Substitutions in a minibinder against bacterial phosphatidylserine decarboxylase

The starting design is a helical minibinder of 76 residues, and the modelling cannot say with confidence how it sits on its target, a bacterial phosphatidylserine decarboxylase. None of these binders has been made or assayed, so all structures and effects on binding are predictions.

Target sequence: MHDDLNKQFREAYQKASNTKQKLPQDIMLKLYAYYKQAVQGDHFPFTPDFNIRNAFKFNAWAQLKGIPSDEAKQEYINLVNSIIK

Starting design: SGWKEILKALVKILKAALNYASPEVAKETRKVLKEVKAVLNEVESTGIESPSAIARARKSQRKIFKIFVKVLFAMD

Backbone model:
Amino acid sequence: MHDDLNKQFREAYQKASNTKQKLPQDIMLKLYAYYKQAVQGDHFPFTPDFNIRNAFKFNAWAQLKGIPSDEAKQEYINLVNSIIK
Amino acid sequence: SGWKEILKALVKILKAALNYASPEVAKETRKVLKEVKAVLNEVESTGIESPSAIARARKSQRKIFKIFVKVLFAMD
């Protein structure tokens, strides 16, 4: 089960990284946030770089506080597969 | 990972957003900043991350996401 999940997660990441589709900004933020939660969990940075784009990335990731890694992986997979061919 | 540190970061985020926001978005941003500061002050003064404070923090996070979409849309 976890091996299948991790394989699907890696495949989804590769699919998203290689896509030439132009994605809406809110979708890109959600993909970023689920990825960070999946790989780093609630380990939010203490002194983030607060240029405006990084500030919004932080907020998107922080909204996922408490979501387990496997759940974040599944949400990432679902989102990639729903929006990217 | 504590809500106090997240709330402190949200204050910084909202202050930074004011430097980029249109007048309409800035008004909205200042309202949310006041809300976040109120929750942070409560958590700092009581030392308790109560369920009601957490719910208010999560509501503020959703408002910040909406502000972000408006800021990025205007930049594109």

Each round applies one or two substitutions to the parent sequence, meaning the best design up to that point, and compares the variant with it. Substitutions are carried forward only when the variant improves on its parent.

Round 1. Y20L replaces Tyr20 in helix 1 of the binder, a residue with no assignable target partner while the pose is uncertain. The substitution is expected to make little difference and is not kept. The variant has no reliable pose either, and the result suggests only that the aromatic ring and hydroxyl offer no clear advantage over leucine in this background.

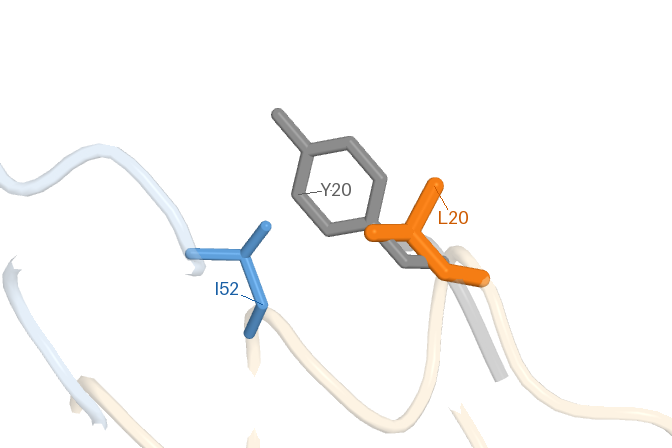
Y20L is shown with target Ile52, with the old side chain in gray, the new one in orange and the target residue in blue. The close-ups each come from a single predicted structure, whose polar contacts are dashed; the text counts only contacts that most of the models share.

Round 2. Y20A cuts the same tyrosine back to a methyl group. Predicted binding is again about level, and the parent sequence stands. Ala20 cannot be placed against the target with confidence. Since tyrosine, leucine and alanine fare alike, side-chain size here does not appear to be what limits the starting design.

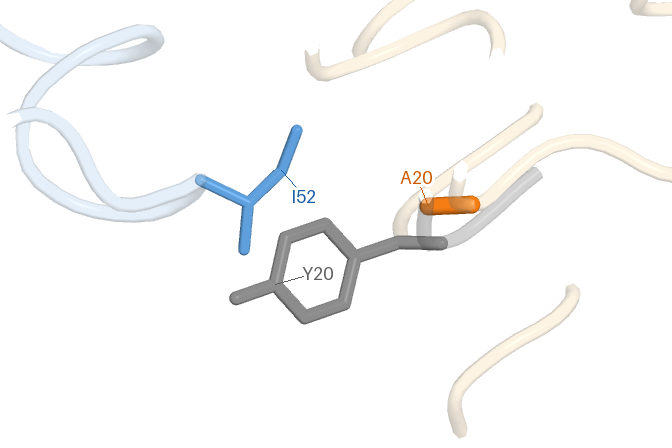
Y20A is shown with target Ile52.

Round 3. L10V+R58A shortens Leu10 in binder helix 1 and removes the long, charged side chain of Arg58 in helix 3, neither of which has defined contacts. The pair is expected to hurt and is dropped. The pose remains unresolved. Valine suits a helix less well than leucine, and alanine lacks the hydrogen-bond donors of the arginine side chain, so either could be responsible.

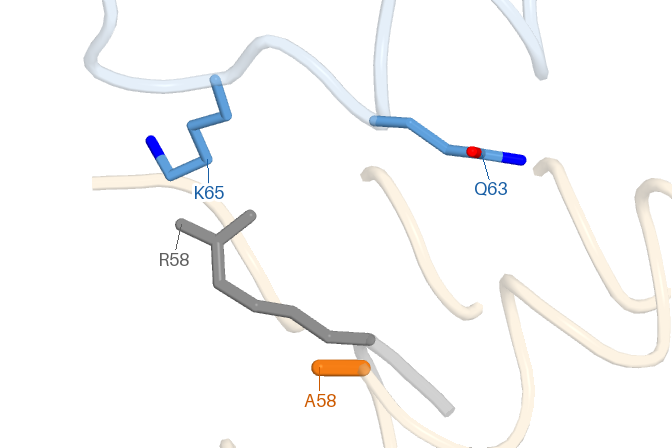
R58A is shown with target Gln63 and Lys65.

Round 4. A9R puts a long, positively charged side chain in place of Ala9, a binder helix 1 residue with no established partner. The model expects this to hurt, so alanine stays. Arginine may be too bulky or too polar for the site, but there is no dependable pose against which to check that.

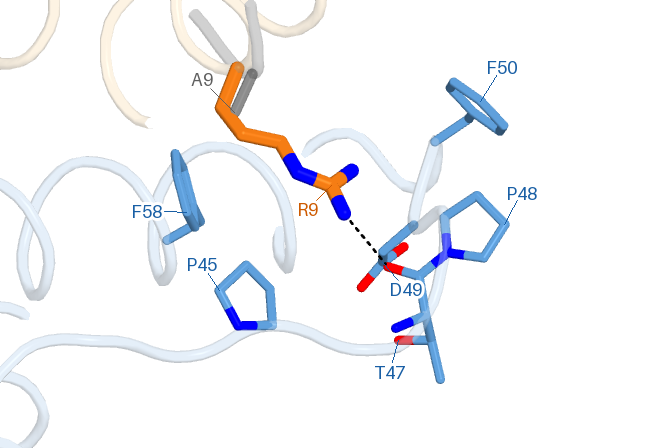
A9R is shown with target Pro45, Thr47, Pro48, Asp49, Phe50 and Phe58.

Round 5. I64W exchanges Ile64 in binder helix 3, whose contacts are likewise unknown, for the largest aromatic residue. Binding is expected to suffer, and the substitution is set aside. The variant finds no settled position on the target. The rigid indole ring may be hard to accommodate where isoleucine fits, although this is an inference from chemistry alone.

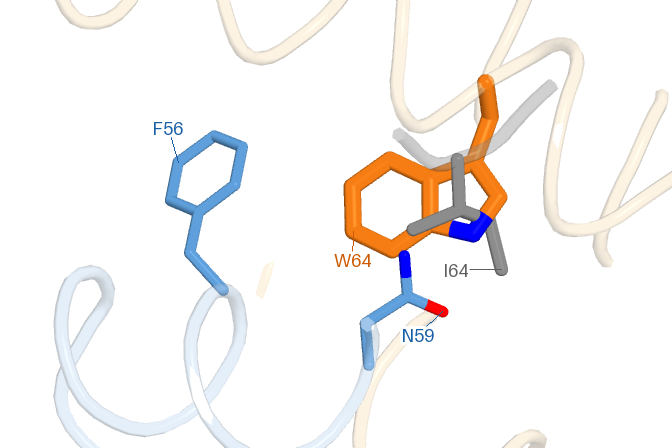
I64W is shown with target Phe56 and Asn59.

Round 6. R58D reverses the charge of binder Arg58 in helix 3, still without an assigned partner, and shortens its reach. This is expected to hurt, and the parent sequence is retained. No trustworthy contacts emerge. Aspartate favors helices less than arginine and its carboxylate cannot donate hydrogen bonds, either of which might account for the loss.

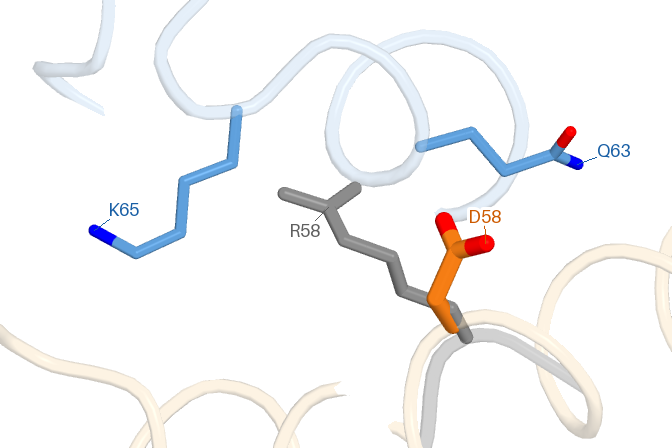
R58D is shown with target Gln63 and Lys65.

Round 7. I13Y+F68M adds an aromatic ring at binder Ile13 in helix 1 and replaces the ring of Phe68 in helix 3 with a flexible chain. Neither original residue has a defined place on the target. Together the substitutions are expected to hurt, and both are discarded. The pose is still uncertain, and a cost at one position could be hiding a benefit at the other.

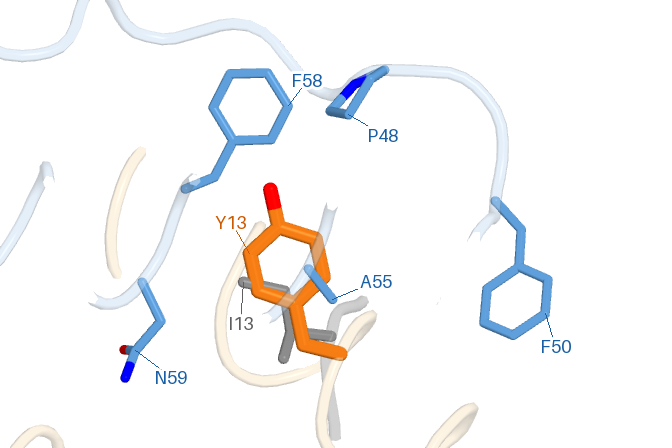
I13Y is shown with target Pro48, Phe50, Ala55, Phe58 and Asn59.

Round 8. V71E introduces a negative charge at Val71, a small hydrophobic residue of binder helix 3 with no known contacts. It is expected neither to help nor to hurt appreciably, and valine remains. Because neither design docks convincingly, the result says little about whether a formed interface would tolerate a charge here.

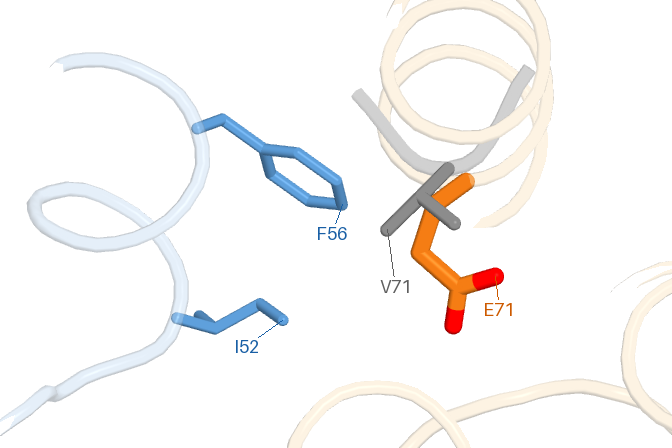
V71E is shown with target Ile52 and Phe56.

Round 9. R58Q replaces binder Arg58, whose contacts remain undefined, with a neutral amide. Expected binding is essentially unchanged, and the parent sequence keeps its arginine. The pose is no clearer, but the contrast with aspartate is useful. Glutamine is fairly long and can donate hydrogen bonds, so those properties may matter more here than positive charge.

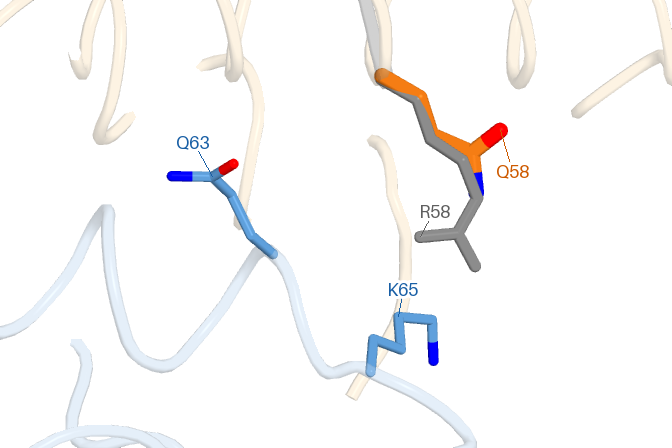
R58Q is shown with target Gln63 and Lys65.

Round 10. R58L+I64L places leucine at both Arg58 and Ile64 in binder helix 3, again with no parent contacts to go by. The combination is expected to hurt and goes no further. It too lacks a reliable pose. Loss of a hydrogen-bond donor at position 58 would fit the alanine, aspartate and glutamine results, though the altered branching at position 64 may also contribute.

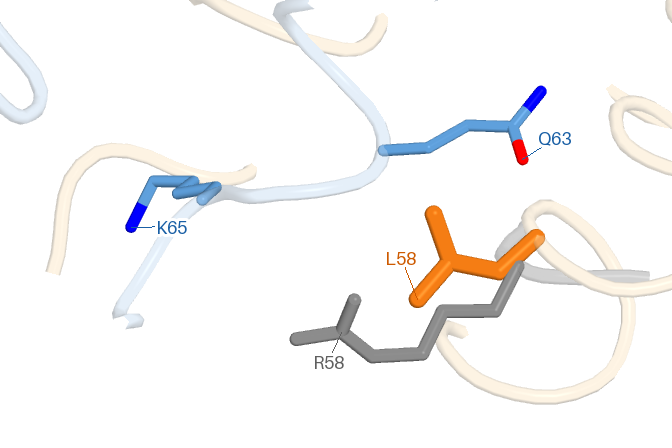
R58L is shown with target Gln63 and Lys65.

Round 11. V71I+F73T lengthens Val71 by one carbon and replaces Phe73 with a small polar residue. Both lie late in binder helix 3, and neither has an established partner. The pair is expected to help greatly, and the variant becomes the parent sequence. The binder now adopts a well-defined pose, in which Ile71 rests against target Phe56 and Thr73 grazes target Gln25. Isoleucine may reach the aromatic ring better than valine or glutamate can pack against it, while threonine may remove awkward bulk beside a polar part of the target. Neither substitution is tested alone, so the gain belongs to the pair.

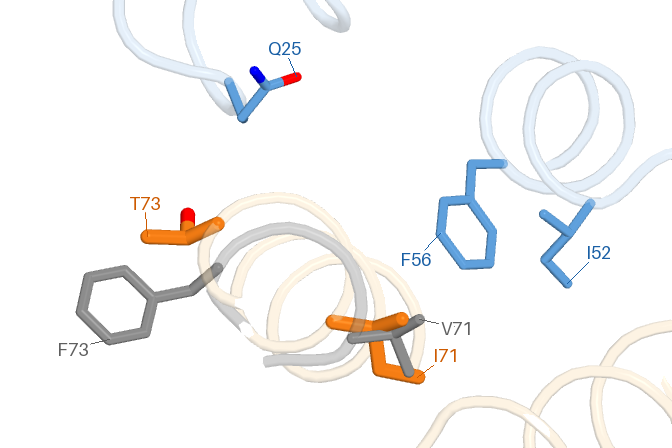
V71I+F73T is shown with target Gln25, Ile52 and Phe56.

Round 12. S1V+I64L alters the binder's N-terminal Ser1, whose backbone hydrogen-bonds to target Lys65, and Ile64 in helix 3, which lies against target Asn59. This is expected to hurt badly, and neither substitution is kept. Val1 preserves the hydrogen bond and adds contact with target Phe44, while Leu64 still meets Asn59. Elsewhere, binder Ala9 takes over from Glu5 against target Phe46. These contacts do not explain so large a loss. I64L also appears in the unfavorable pair of round 10, which casts suspicion on it without isolating it.

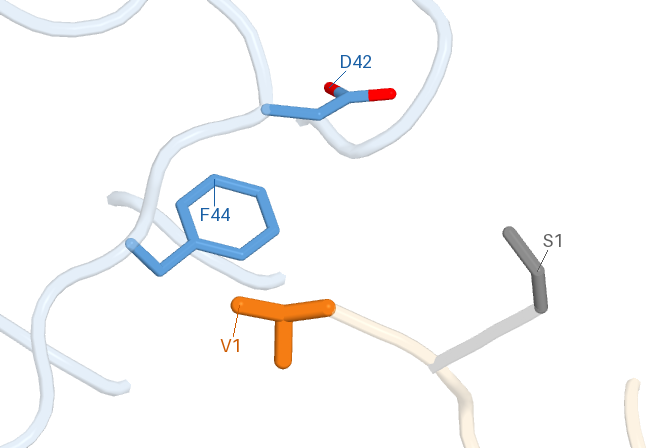
S1V is shown with target Asp42 and Phe44, with the old binder laid onto the new pose.

Round 13. V69T swaps a methyl group for a hydroxyl on binder Val69, which sits in helix 3 against target Asp26. The substitution is expected to hurt severely, so valine is retained. Thr69 makes only marginal contact with Asp26. The two side chains have nearly the same shape, which points to polarity as the likely cause: a partly buried hydroxyl gives up water and needs a hydrogen bond in return, and none to the target is seen. A charged neighbor evidently need not call for a polar partner.

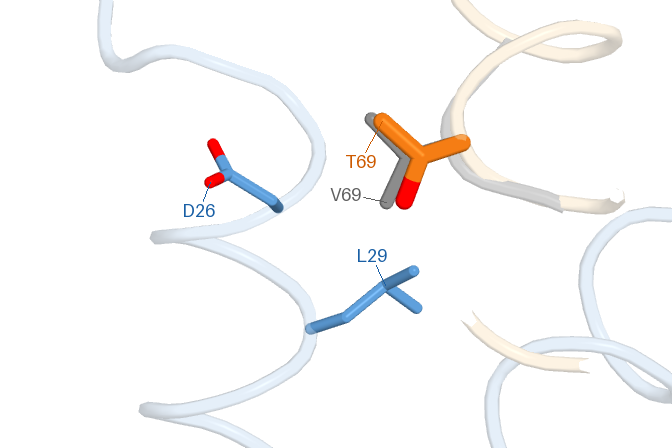
V69T is shown with target Asp26 and Leu29.

Round 14. L10A+I13L changes two residues on one face of binder helix 1, where Leu10 contacts target Asn59 and Ile13 lies across target Ala55 and Phe58. Binding is expected to suffer heavily, and the parent sequence stands. The variant can no longer be positioned reliably. Alanine probably leaves a gap and leucine may fit differently from isoleucine, but their shares of the loss cannot be separated.

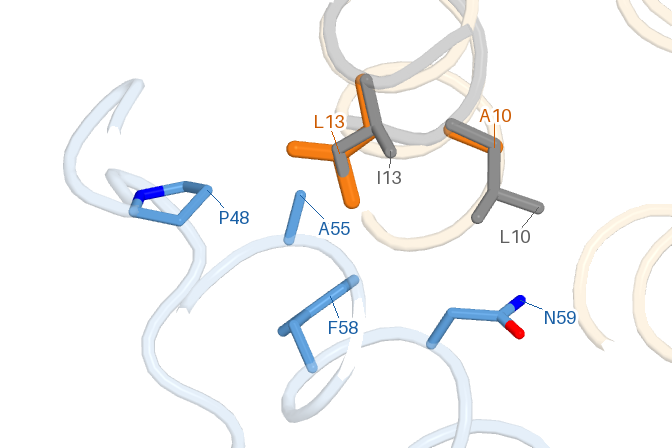
L10A+I13L is shown with target Pro48, Ala55, Phe58 and Asn59.

Round 15. T73S removes the methyl group from Thr73 in binder helix 3, which only brushes target Gln25. The model expects it to hurt, and threonine stays. Ser73 has no persistent contact with the target. The methyl may supply a little packing at the rim or steady the local structure, so smaller is not automatically better at this position.

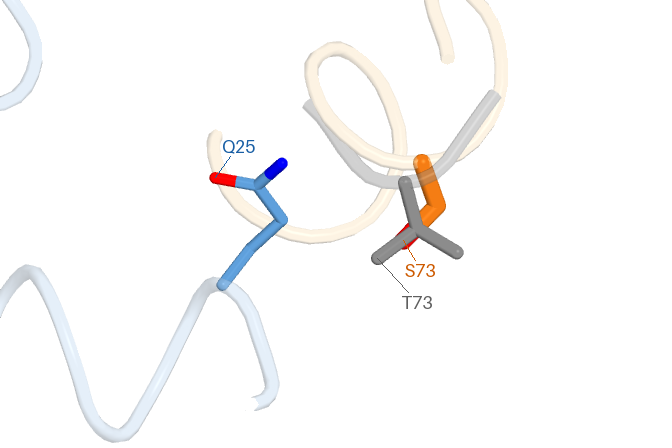
T73S is shown with target Gln25.

Round 16. I71P+L72F replaces neighbors in binder helix 3: Ile71, which touches target Phe56, and Leu72, which nestles among target Gln25, Leu29, Arg53 and Phe56. The pair is expected to hurt a great deal and is rejected. Confidence in the pose is lost. Proline lacks the backbone NH needed for helical hydrogen bonding, and phenylalanine may overfill the space that leucine occupies. Either or both could unseat this end of the helix.

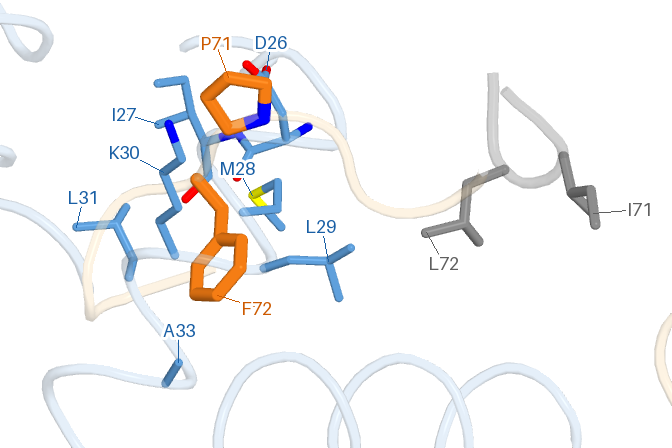
I71P+L72F is shown laid onto the earlier design's pose, with target residues including Asp26, Leu29, Lys30 and Ala33.

Round 17. A16K+D76Q lengthens Ala16 in binder helix 1 and neutralizes the side chain of the C-terminal Asp76, residues that make only glancing contact with target Ile52 and Gln25, respectively. The combination is expected to help, and both substitutions enter the parent sequence. Lys16 hydrogen-bonds to the backbone of Phe50 in a target loop and lies along Phe50 and Ile52, whereas Gln76 still only skims Gln25. Lysine suits such a site because its hydrocarbon stem can cover nonpolar groups while its amine reaches a carbonyl. The contacts make Lys16 a plausible contributor, but removing the charge at position 76 could also matter.

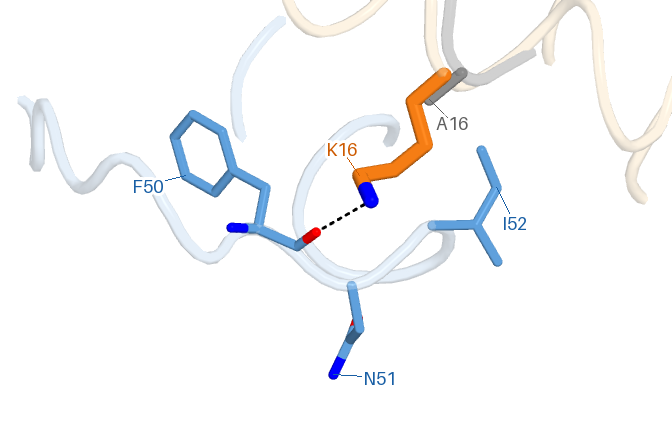
A16K is shown with target Phe50, Asn51 and Ile52.

Round 18. F68A removes the ring of Phe68 in binder helix 3, which contacts target Ala55, Phe56 and Asn59. This is expected to help substantially and is carried forward. Ala68 touches only Phe56, but other binder residues gain contacts: Ile13 and Ala17 now reach target Phe56, and Leu72 meets target Arg53, as it does in the round 11 design. The likely explanation is that the ring acts as a wedge, and that removing it lets helices 1 and 3 close around Phe56. The methionine of round 7 retains much of that bulk, and comes with a second substitution in a different parent, so it does not conflict with this reading.

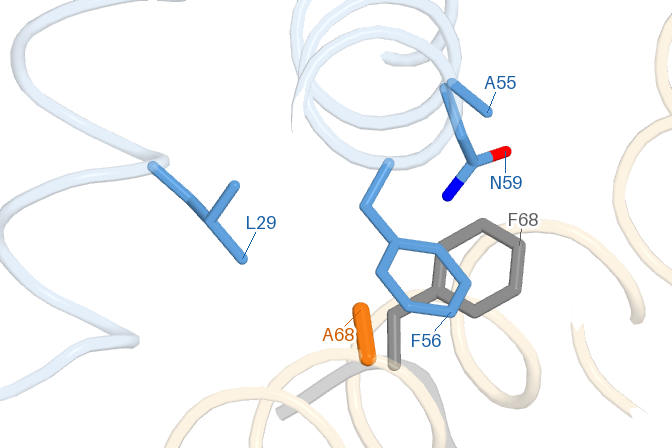
F68A is shown with target Leu29, Ala55, Phe56 and Asn59.

The best design overall is the round 18 variant, which carries A16K+F68A+V71I+F73T+D76Q relative to the start. It is predicted to bind far better than the starting design, and its interface is modelled with confidence.

Final design: SGWKEILKALVKILKKALNYASPEVAKETRKVLKEVKAVLNEVESTGIESPSAIARARKSQRKIFKIAVKILTAMQ

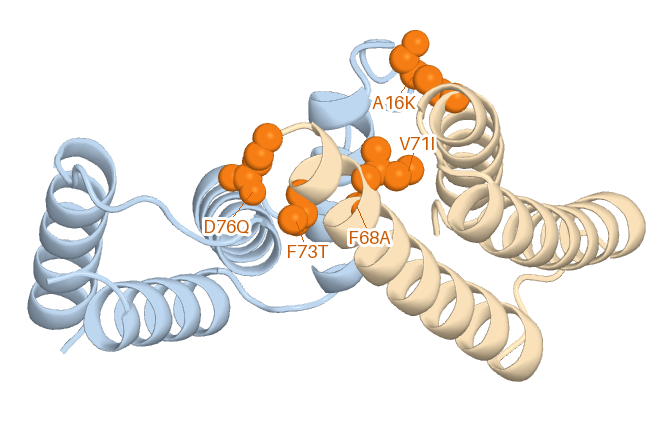
The whole final complex is shown with the target in pale blue, the binder in pale orange and the side chains that differ from the start as orange spheres.

For this target, the predictions favor a pair of helices that surround target Phe56 with aliphatic side chains. Binder Ile13, Ile71 and Leu72 supply the bulk, while Ala17 and Ala68 leave room for the ring. The small residue at position 68 is the one gain traced to a single substitution. Nonpolar packing continues outward, with binder Leu10 and Ile64 on target Asn59, binder Val69 on target Asp26, and binder Tyr20 and Met75 on target Ile52. Binder Phe65 lies among target Asp26, Leu29, Lys30 and Ala60, and binder Trp3 and Ile6 cover target Lys65, although these three binder positions are never varied.

Around that core, the models favor long hydrogen-bond donors that reach the target backbone: binder Lys16 to Phe50, and binder Arg58 to Gln63 and Lys65. Beside target Gln25, they prefer threonine to serine at binder position 73 and accept glutamine at 76. They disfavor phenylalanine at 68 and a hydroxyl at 69, as well as arginine at 9, aspartate at 58 and tryptophan at 64, though those last three are judged without a reliable pose. On the weaker evidence of paired substitutions, they also argue against shrinking Leu10, replacing Ile13 or Ile64, enlarging Leu72 and putting proline at position 71.